# Nanobody edits against CutA1

The target is CutA1, a divalent ion tolerance protein from Pseudomonadota. The site considered here spans a helical surface, a group of strand residues and a loop, and it mixes charged, aromatic and aliphatic side chains.

Target sequence: MKNQSPIIENSDAILVLTNLPDQHSAANIARELISRKLAACVNLLAPCQSVYQWQGKMETATEIPLLIKTTSLRYPQLEQVIRELHPYELPEIIHVPVTGGLPAYLTWLHEETRD

Starting nanobody (VHH): EVQLVESGGGLVQPGRSLTLSCAASGFTVSTRKMGWYRQAPGKQRELVAAIKDGTTAYADSVKGRFTISRDNAKNSIYLQMNSLRPEDTALYYCARIPYLPGSNDGVWGQGTQVTVSS

Folding the sequences together gives this model.
């Protein structure tokens, strides 16, 4: 039998990014995701300035970025919870695959997002 | 002019029910995400429930007890609050939820007080 790649091929770990307008809403969403086992870990990052155009006008806002560690399996429910609780009608919710990492950490991430 | 006017707050005993109403003018509620927020003394304002199209959302602390609804003909949203608890005591606000961080199109009502005590 051919020696297969480590559990990373069966790991569907992803990083999800979303931004919140304040610390309270950021902490609330993070707590909800963890308590429902939709994420293994959520980092509340330092505030950032978001710059974009809205209706032809340059806008800026101060936001709290969330870096969310979860799995592709849990993502649909995670997205729905964020959409439901987010204080914007069109929240930023994007994700990227985790293509590798410390195996023990990735195993823990998967186990914390089961059930 | 865009306005949200809440009503239906009051003093009630634990375990009882209240219905809050929010009448909107200056825009059509069915085209926007609308919500109910509450603020207890000394605490920050928190989302209680939201509605957009046919989708509703609730904070965990009220799920199963509170129901948000919309009546497009009356351009209004409602919050049915059942099995009220003392910790539900707060000033309740109707809101049009902003579309984007800098869109500046969020609107708050003036709030209606709900007090739950024996």
């Amino acid at each position: 039998m051919k020696n297969q790649s480590p559990i990373i091929e069966n790991s569907d770990a992803i990083l999800v990014l979303t931004n919140l307008p304040d610390q309270h809403s950021a902490a609330n969403i993070a707590r909800e995701l963890i308590s429902r086992k939709l994420a293994a870990c959520v980092n509340l990052l330092a505030p950032c300035q978001s710059v974009y155009q809205w209706q032809g006008k340059m806008e800026t806002a101060t936001e709290i970025p969330l870096l969310i560690k979860t799995t592709s399996l849990r993502y649909p429910q995670l997205e729905q919870v964020i959409r439901e609780l987010h204080p914007y009608e069109l929240p930023e919710i994007i994700h990227v695959p985790v293509t590798g990492g410390l195996p023990a950490y990735l195993t823990w991430l998967h186990e914390e997002t089961r059930d | 002019e865009v306005q949200l006017v809440e009503s239906g707050g009051g003093l009630v005993q634990p375990g009882r029910s209240l219905t809050l109403s929010c009448a909107a003018s200056g825009f059509t509620v069915s085209t926007r995400k609308m919500g109910w927020y509450r603020q207890a003394p000394g605490k920050q304002r928190e989302l209680v429930a939201a509605i957009k199209d046919g989708t509703t959302a609730y904070a965990d602390s009220v799920k199963g007890r509170f129901t948000i609804s919309r009546d497009n003909a009356k351009n209004s949203i409602y919050l049915q609050m059942n099995s009220l608890r003392p910790e539900d005591t707060a000033l309740y606000y109707c809101a049009r939820i902003p579309y984007l961080p800098g869109s500046n199109d969020g609107v708050w009502g003036q709030g209606t007080q709900v007090t739950v005590s024996s």

All structures and outcomes below are computed predictions, and none has been tested experimentally. Residues are numbered sequentially along each chain, without an antibody numbering scheme. Each trial edits the current lead, meaning the best binder so far, and is compared with it. The starting nanobody, which the prediction cannot place reliably on the target, is the first to fill that role.

## The binder's CDR loops

Trial 1 introduces Y99N/N104D in CDR3, and the modelled interface deteriorates. The edits exchange an aromatic ring for a small amide and add a negative charge. Neither design has a dependable pose, so contacts cannot explain the result.

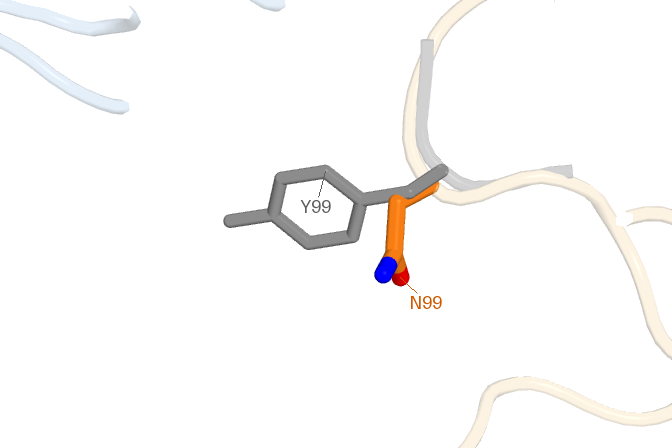
Y99N, with the old binder laid onto the new pose, the old side chain gray and the new one orange; target residues, blue in close-ups, are too distant to appear here. The close-ups each come from a single predicted structure, whose polar contacts are dashed; the text counts only contacts that most of the models share.

Trial 2, R32H/L100F, gives a predicted loss. CDR1 trades a long cationic side chain for a shorter, mostly neutral one, and a CDR3 leucine becomes aromatic. The placement stays uncertain, and the two effects cannot be separated.

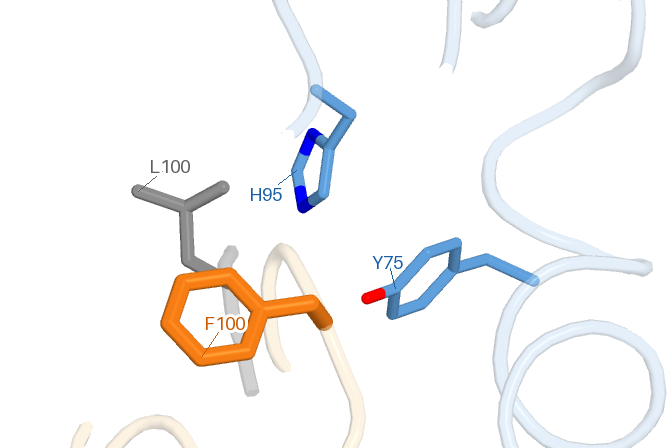
L100F, with the old binder laid onto the new pose, beside target Tyr75 and His95.

With G102L/S103T in trial 3, the modelled interface worsens. Both edits add bulk to CDR3, and removing glycine restricts the backbone, but no reliable pose shows whether either change matters.

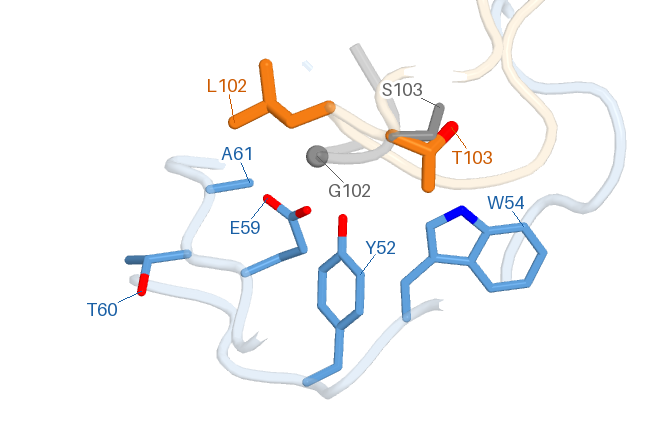
G102L/S103T with target Tyr52, Trp54, Glu59, Thr60 and Ala61.

Trial 4 combines I97W/G102H, for a predicted loss. Two bulky rings enter CDR3 without settling the binder on the target, and the cause of the loss remains open.

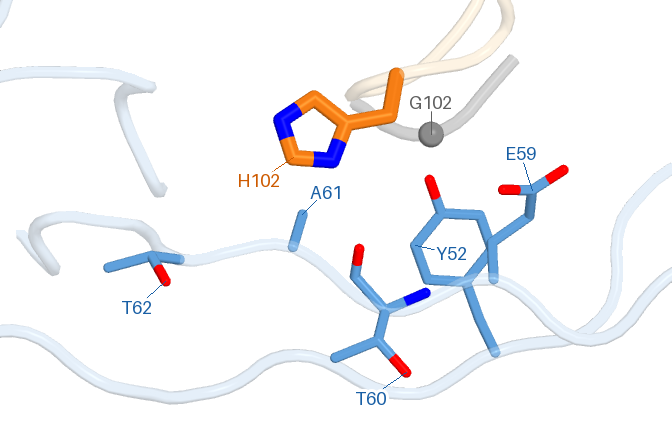
G102H with target Tyr52 and Glu59 through Thr62.

In trial 5, P98R leaves the prediction about level. Replacing a rigid CDR3 proline with a flexible cation yields no trustworthy placement, and the edit is not kept.

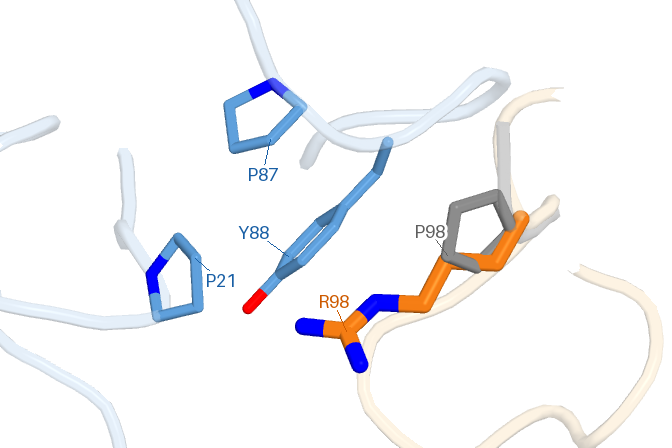
P98R with target Pro21, Pro87 and Tyr88.

Trial 6 tests A57W/Y99A, and the modelled interface deteriorates. CDR2 gains a large ring while CDR3 loses one, again with no dependable contacts to interpret. The starting nanobody remains the current lead.

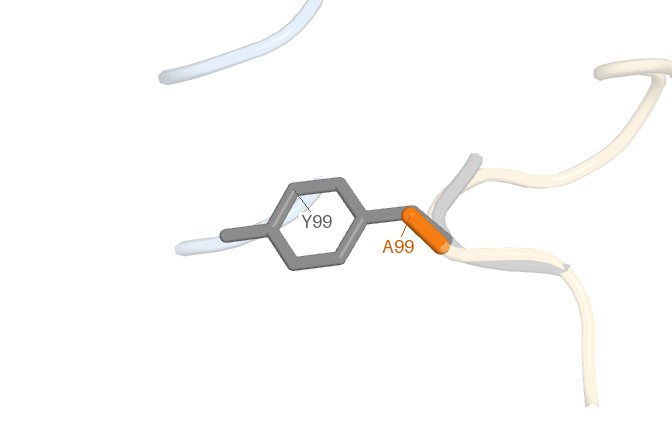
Y99A, with the old binder laid onto the new pose and no target residue near enough to draw.

Trial 7 tests I97M/G102N, and the modelled interface improves. The binder now takes a well-defined position. Its Met97 rests against target Pro87, and its Asn102 forms a hydrogen bond with the backbone of target Thr60. Unbranched methionine may fit against the proline ring more easily than isoleucine, while asparagine supplies a polar side chain that glycine lacks. Neither edit can be credited alone, and both pass into the current lead.

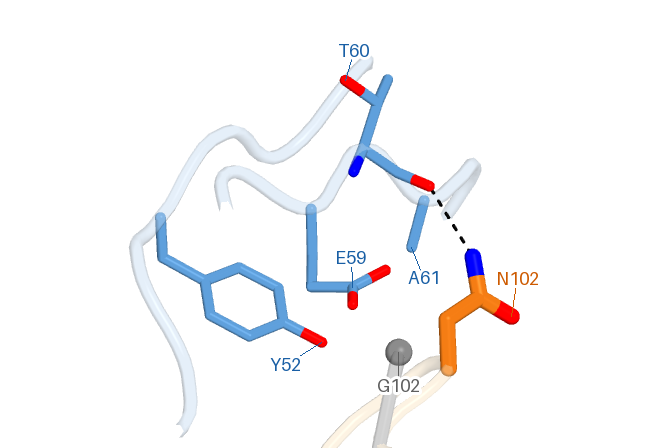
G102N with target Tyr52, Glu59, Thr60 and Ala61.

## Around the target's loop and strands

Y99F, in trial 8, makes little difference to the modelled interface. Like the tyrosine before it, binder Phe99 lies against target Trp54, Glu89 and Leu90 and makes backbone-to-backbone hydrogen bonds with the last two. The hydroxyl therefore appears dispensable. Elsewhere, binder Leu47 gains a contact with target Leu85 as Ala57 loses one, and binder Ser103 leaves target Trp54. The current lead keeps Tyr99.

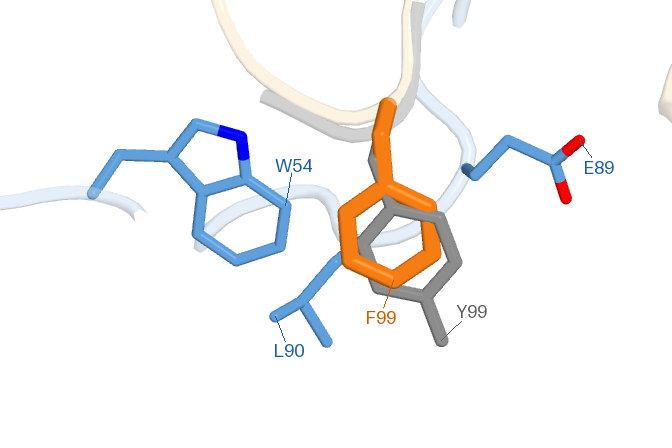
Y99F with target Trp54, Glu89 and Leu90.

Trial 9 pairs A57H/M97I and returns a predicted loss. In the current lead, Ala57 of CDR2 sits against target Glu84 and Leu85, and Met97 meets target Pro87. The variant has no reliable placement. Histidine may crowd a space that suits alanine, or the restored isoleucine may undo part of the gain from trial 7.

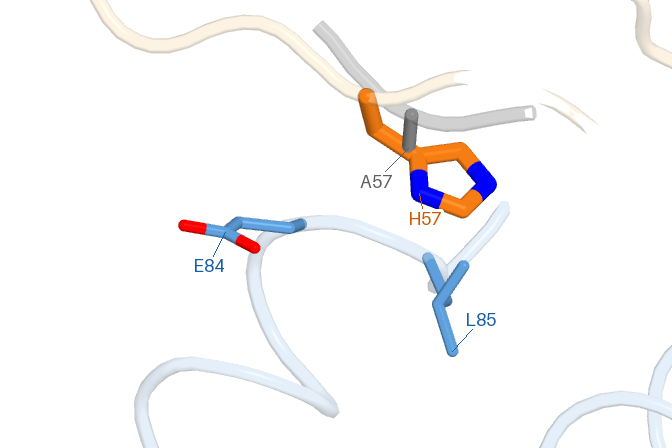
A57H with target Glu84 and Leu85.

Under Y99K/N102Y in trial 10, the modelled interface deteriorates. The pose becomes uncertain, so neither the packing of binder Tyr99 nor the hydrogen bond from Asn102 has a dependable counterpart. Lysine might seem a good partner for target Glu89, but it lacks a flat ring to lay against Trp54 and Leu90. The much larger side chain at binder position 102 could equally be responsible.

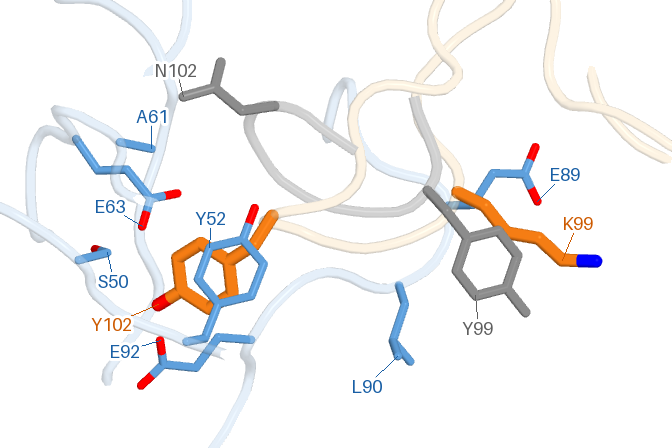
Y99K/N102Y, with the variant laid onto the earlier design's pose, among target residues including Tyr52, Glu63, Glu89 and Leu90.

Trial 11, M97V/N102M, brings a predicted loss. The binder again lacks a settled position. Valine is short and branched near the backbone, so it may not reach target Pro87 as Met97 does. Methionine at position 102 removes the amide of the residue that bonds to target Thr60. Either change could account for the result.

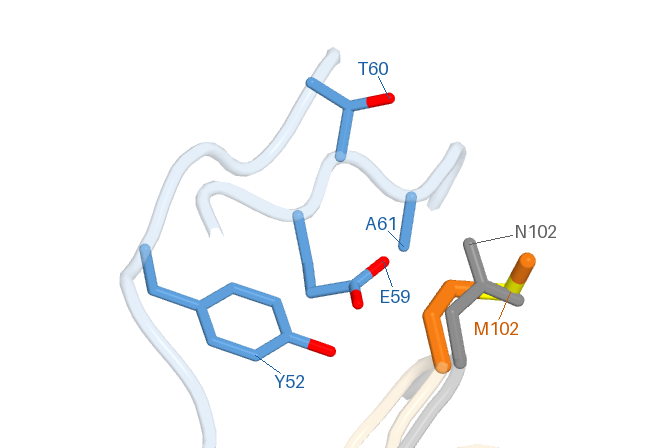
N102M with target Tyr52, Glu59, Thr60 and Ala61.

In trial 12, A57L/N102Q worsens the modelled interface. Glutamine keeps the amide but carries it one carbon farther out, which may spoil the geometry near target Thr60. Leucine adds bulk where binder Ala57 already touches target Glu84 and Leu85. The variant's pose is too uncertain to distinguish these explanations.

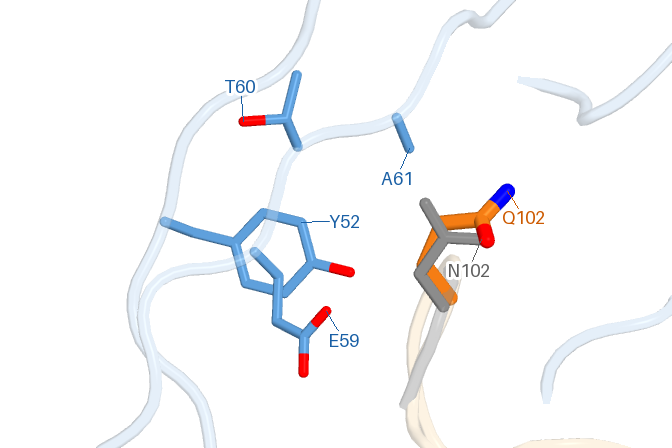
N102Q with target Tyr52, Glu59, Thr60 and Ala61.

Trial 13 applies K33N/L100F, and the result is a predicted loss. Before the edits, Lys33 of CDR1 donates hydrogen bonds to the backbone of target Arg83 and His86, while its own backbone bonds to Glu89. Binder Leu100 nestles against target Tyr52, Trp54 and Leu90. Afterwards, the binder cannot be placed with confidence. Asparagine probably lacks the reach and charge that suit lysine to carbonyls at the end of a helix. However, L100F also features in the loss in trial 2, so a poor fit of the ring is plausible too.

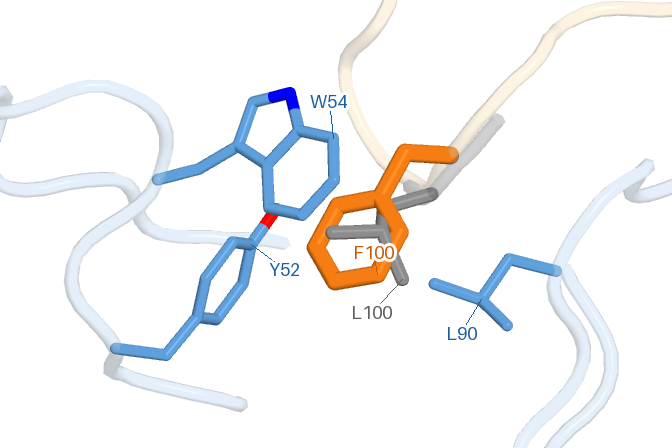
L100F with target Tyr52, Trp54 and Leu90.

Trial 14 applies P101A/S103N, and the result is a predicted gain. Binder Pro101 touches target Tyr52, Ala61, Glu63 and Tyr88. Alanine keeps all but the Ala61 contact and adds a backbone hydrogen bond to Tyr52. Binder Asn103 has no persistent partner, whereas serine lies against target Trp54.

The neighbouring CDR3 contacts also shift. Binder Pro98 meets target Tyr88, Leu100 leaves target Tyr52, and Asn102 trades its bond to target Thr60 for packing against Tyr52 and Trp54. Removing proline's constraint may let the loop settle better, although the edits are not tested separately. Both join the current lead.

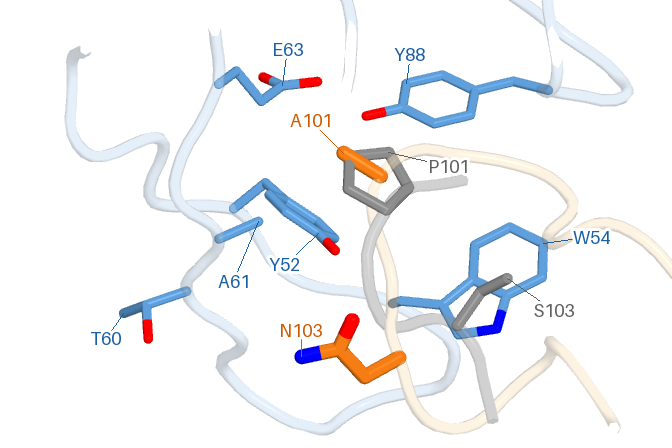
P101A/S103N with target Tyr52, Trp54, Thr60, Ala61, Glu63 and Tyr88.

## The CDR2 and CDR3 sides of the interface

With A59Y in trial 15, the modelled interface improves greatly. Ala59 of CDR2 makes no lasting contact, whereas tyrosine reaches target Asn28, Ile29, Glu32 and Leu85 on the helical surface and forms a hydrogen bond with the Leu85 backbone. A broad ring with a polar tip appears well suited to this partly hydrophobic patch.

Binder Lys33 also gains a bond to the backbone of target Glu84 and packing against Glu89, and the backbone of binder Tyr58 bonds to target Arg36. Packing is lost between binder Glu46, Pro98 and Ala101 and target His24, Tyr88 and Tyr52, respectively. The large net gain belongs to this single edit, which is carried forward.

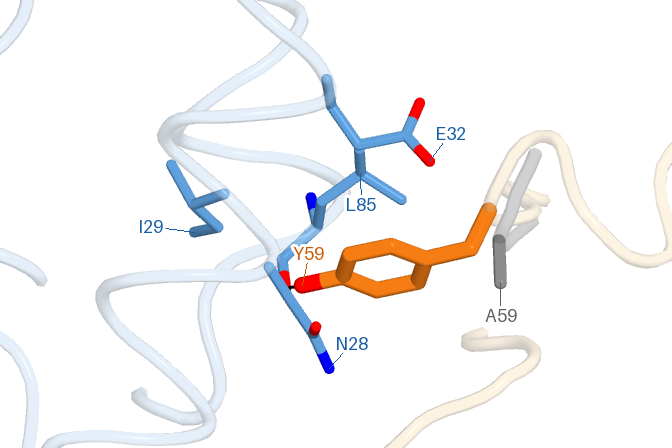
A59Y, with the old binder laid onto the new pose, beside target Asn28, Ile29, Glu32 and Leu85.

Trial 16, Y59A/N102G, produces a large predicted loss. Alanine gives up the helical contacts of binder Tyr59, and hydrogen bonds from binder Lys33, Tyr58 and Asp60 to target Glu84, Arg36 and Glu32, respectively, disappear. In the current lead, Asn102 bonds through its backbone to target Tyr52 and lies against Glu59, whereas glycine only grazes Tyr52, Ala61 and Tyr88. Trial 15 suggests that removing the tyrosine explains much of the loss, but glycine may contribute.

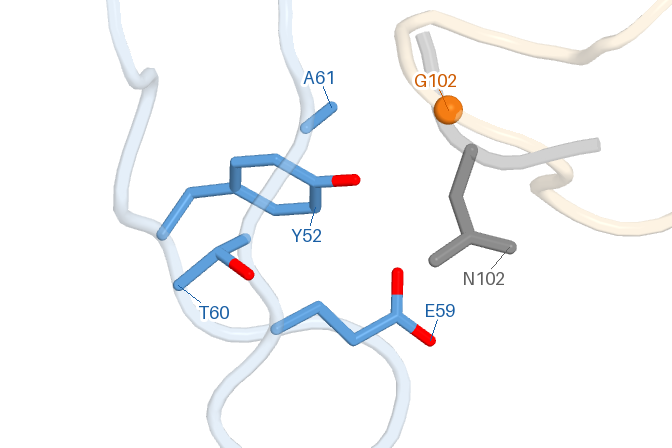
N102G with target Tyr52, Glu59, Thr60 and Ala61.

After Y99W/L100G in trial 17, the modelled interface is about as good as before. Binder Trp99 retains packing against target Trp54 and Glu89 and the backbone bond to Leu90, but loses the Leu90 packing and the Glu89 backbone bond. Leu100 in the current lead contacts target Tyr52, Trp54 and Leu90, while glycine merely brushes Tyr88. These reduced contacts do not explain the level outcome, and the edits are not adopted.

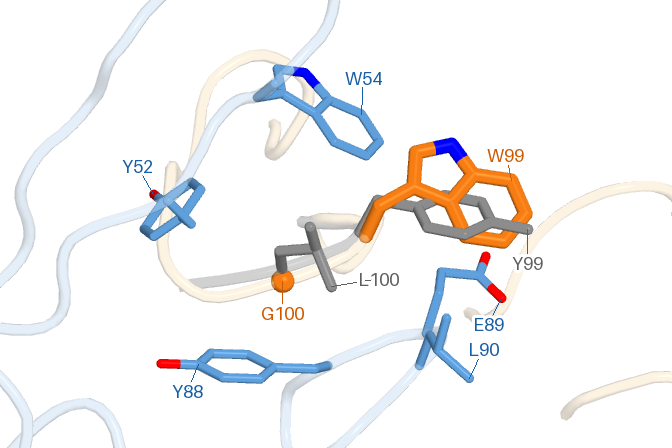
Y99W/L100G with target Tyr52, Trp54, Tyr88, Glu89 and Leu90.

## The interface as a whole

The best design is that of trial 15, which carries A59Y/I97M/P101A/G102N/S103N. It represents a large predicted gain over the start, and its interface is modelled with confidence.

Final nanobody: EVQLVESGGGLVQPGRSLTLSCAASGFTVSTRKMGWYRQAPGKQRELVAAIKDGTTAYYDSVKGRFTISRDNAKNSIYLQMNSLRPEDTALYYCARMPYLANNNDGVWGQGTQVTVSS

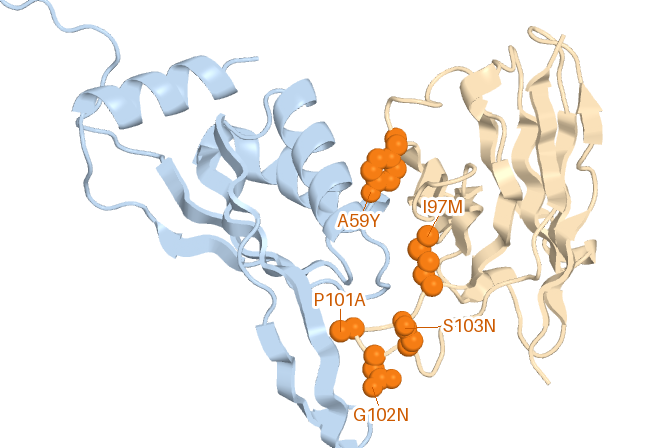
The final complex, with the target pale blue, the binder pale orange and the side chains that differ from the start shown as orange spheres.

The predictions favor a binder that engages the target's helices, loop and strands together. The clearest preference is for tyrosine at binder position 59, covering target Asn28, Ile29, Glu32 and Leu85 and bonding to the Leu85 backbone. Beside it, binder Asp60 forms a salt bridge with target Arg36. In the target loop, Glu89 pairs with binder Arg32 and Lys52, while binder Lys33 bonds to the surrounding backbone. These contacts suggest keeping long cationic side chains there, though no single edit tests them.

In CDR3, the favored combination has flexible, hydrophobic Met97 against target Pro87, small Ala101 against Glu63 and Tyr88, and compact, polar Asn102 beside Tyr52 and Glu59. Binder positions 98 and 99 pair with the target loop through their backbones. An aromatic ring suits position 99, where tyrosine and phenylalanine fare alike and tryptophan is tolerated alongside Gly100.

The predictions argue most strongly against alanine at binder position 59. They also caution against nonaromatic residues at 99, isoleucine or valine at 97, bulk at 57, phenylalanine at 100, larger replacements for Asn102 and shortening Lys33, although each of these cautions rests on paired edits.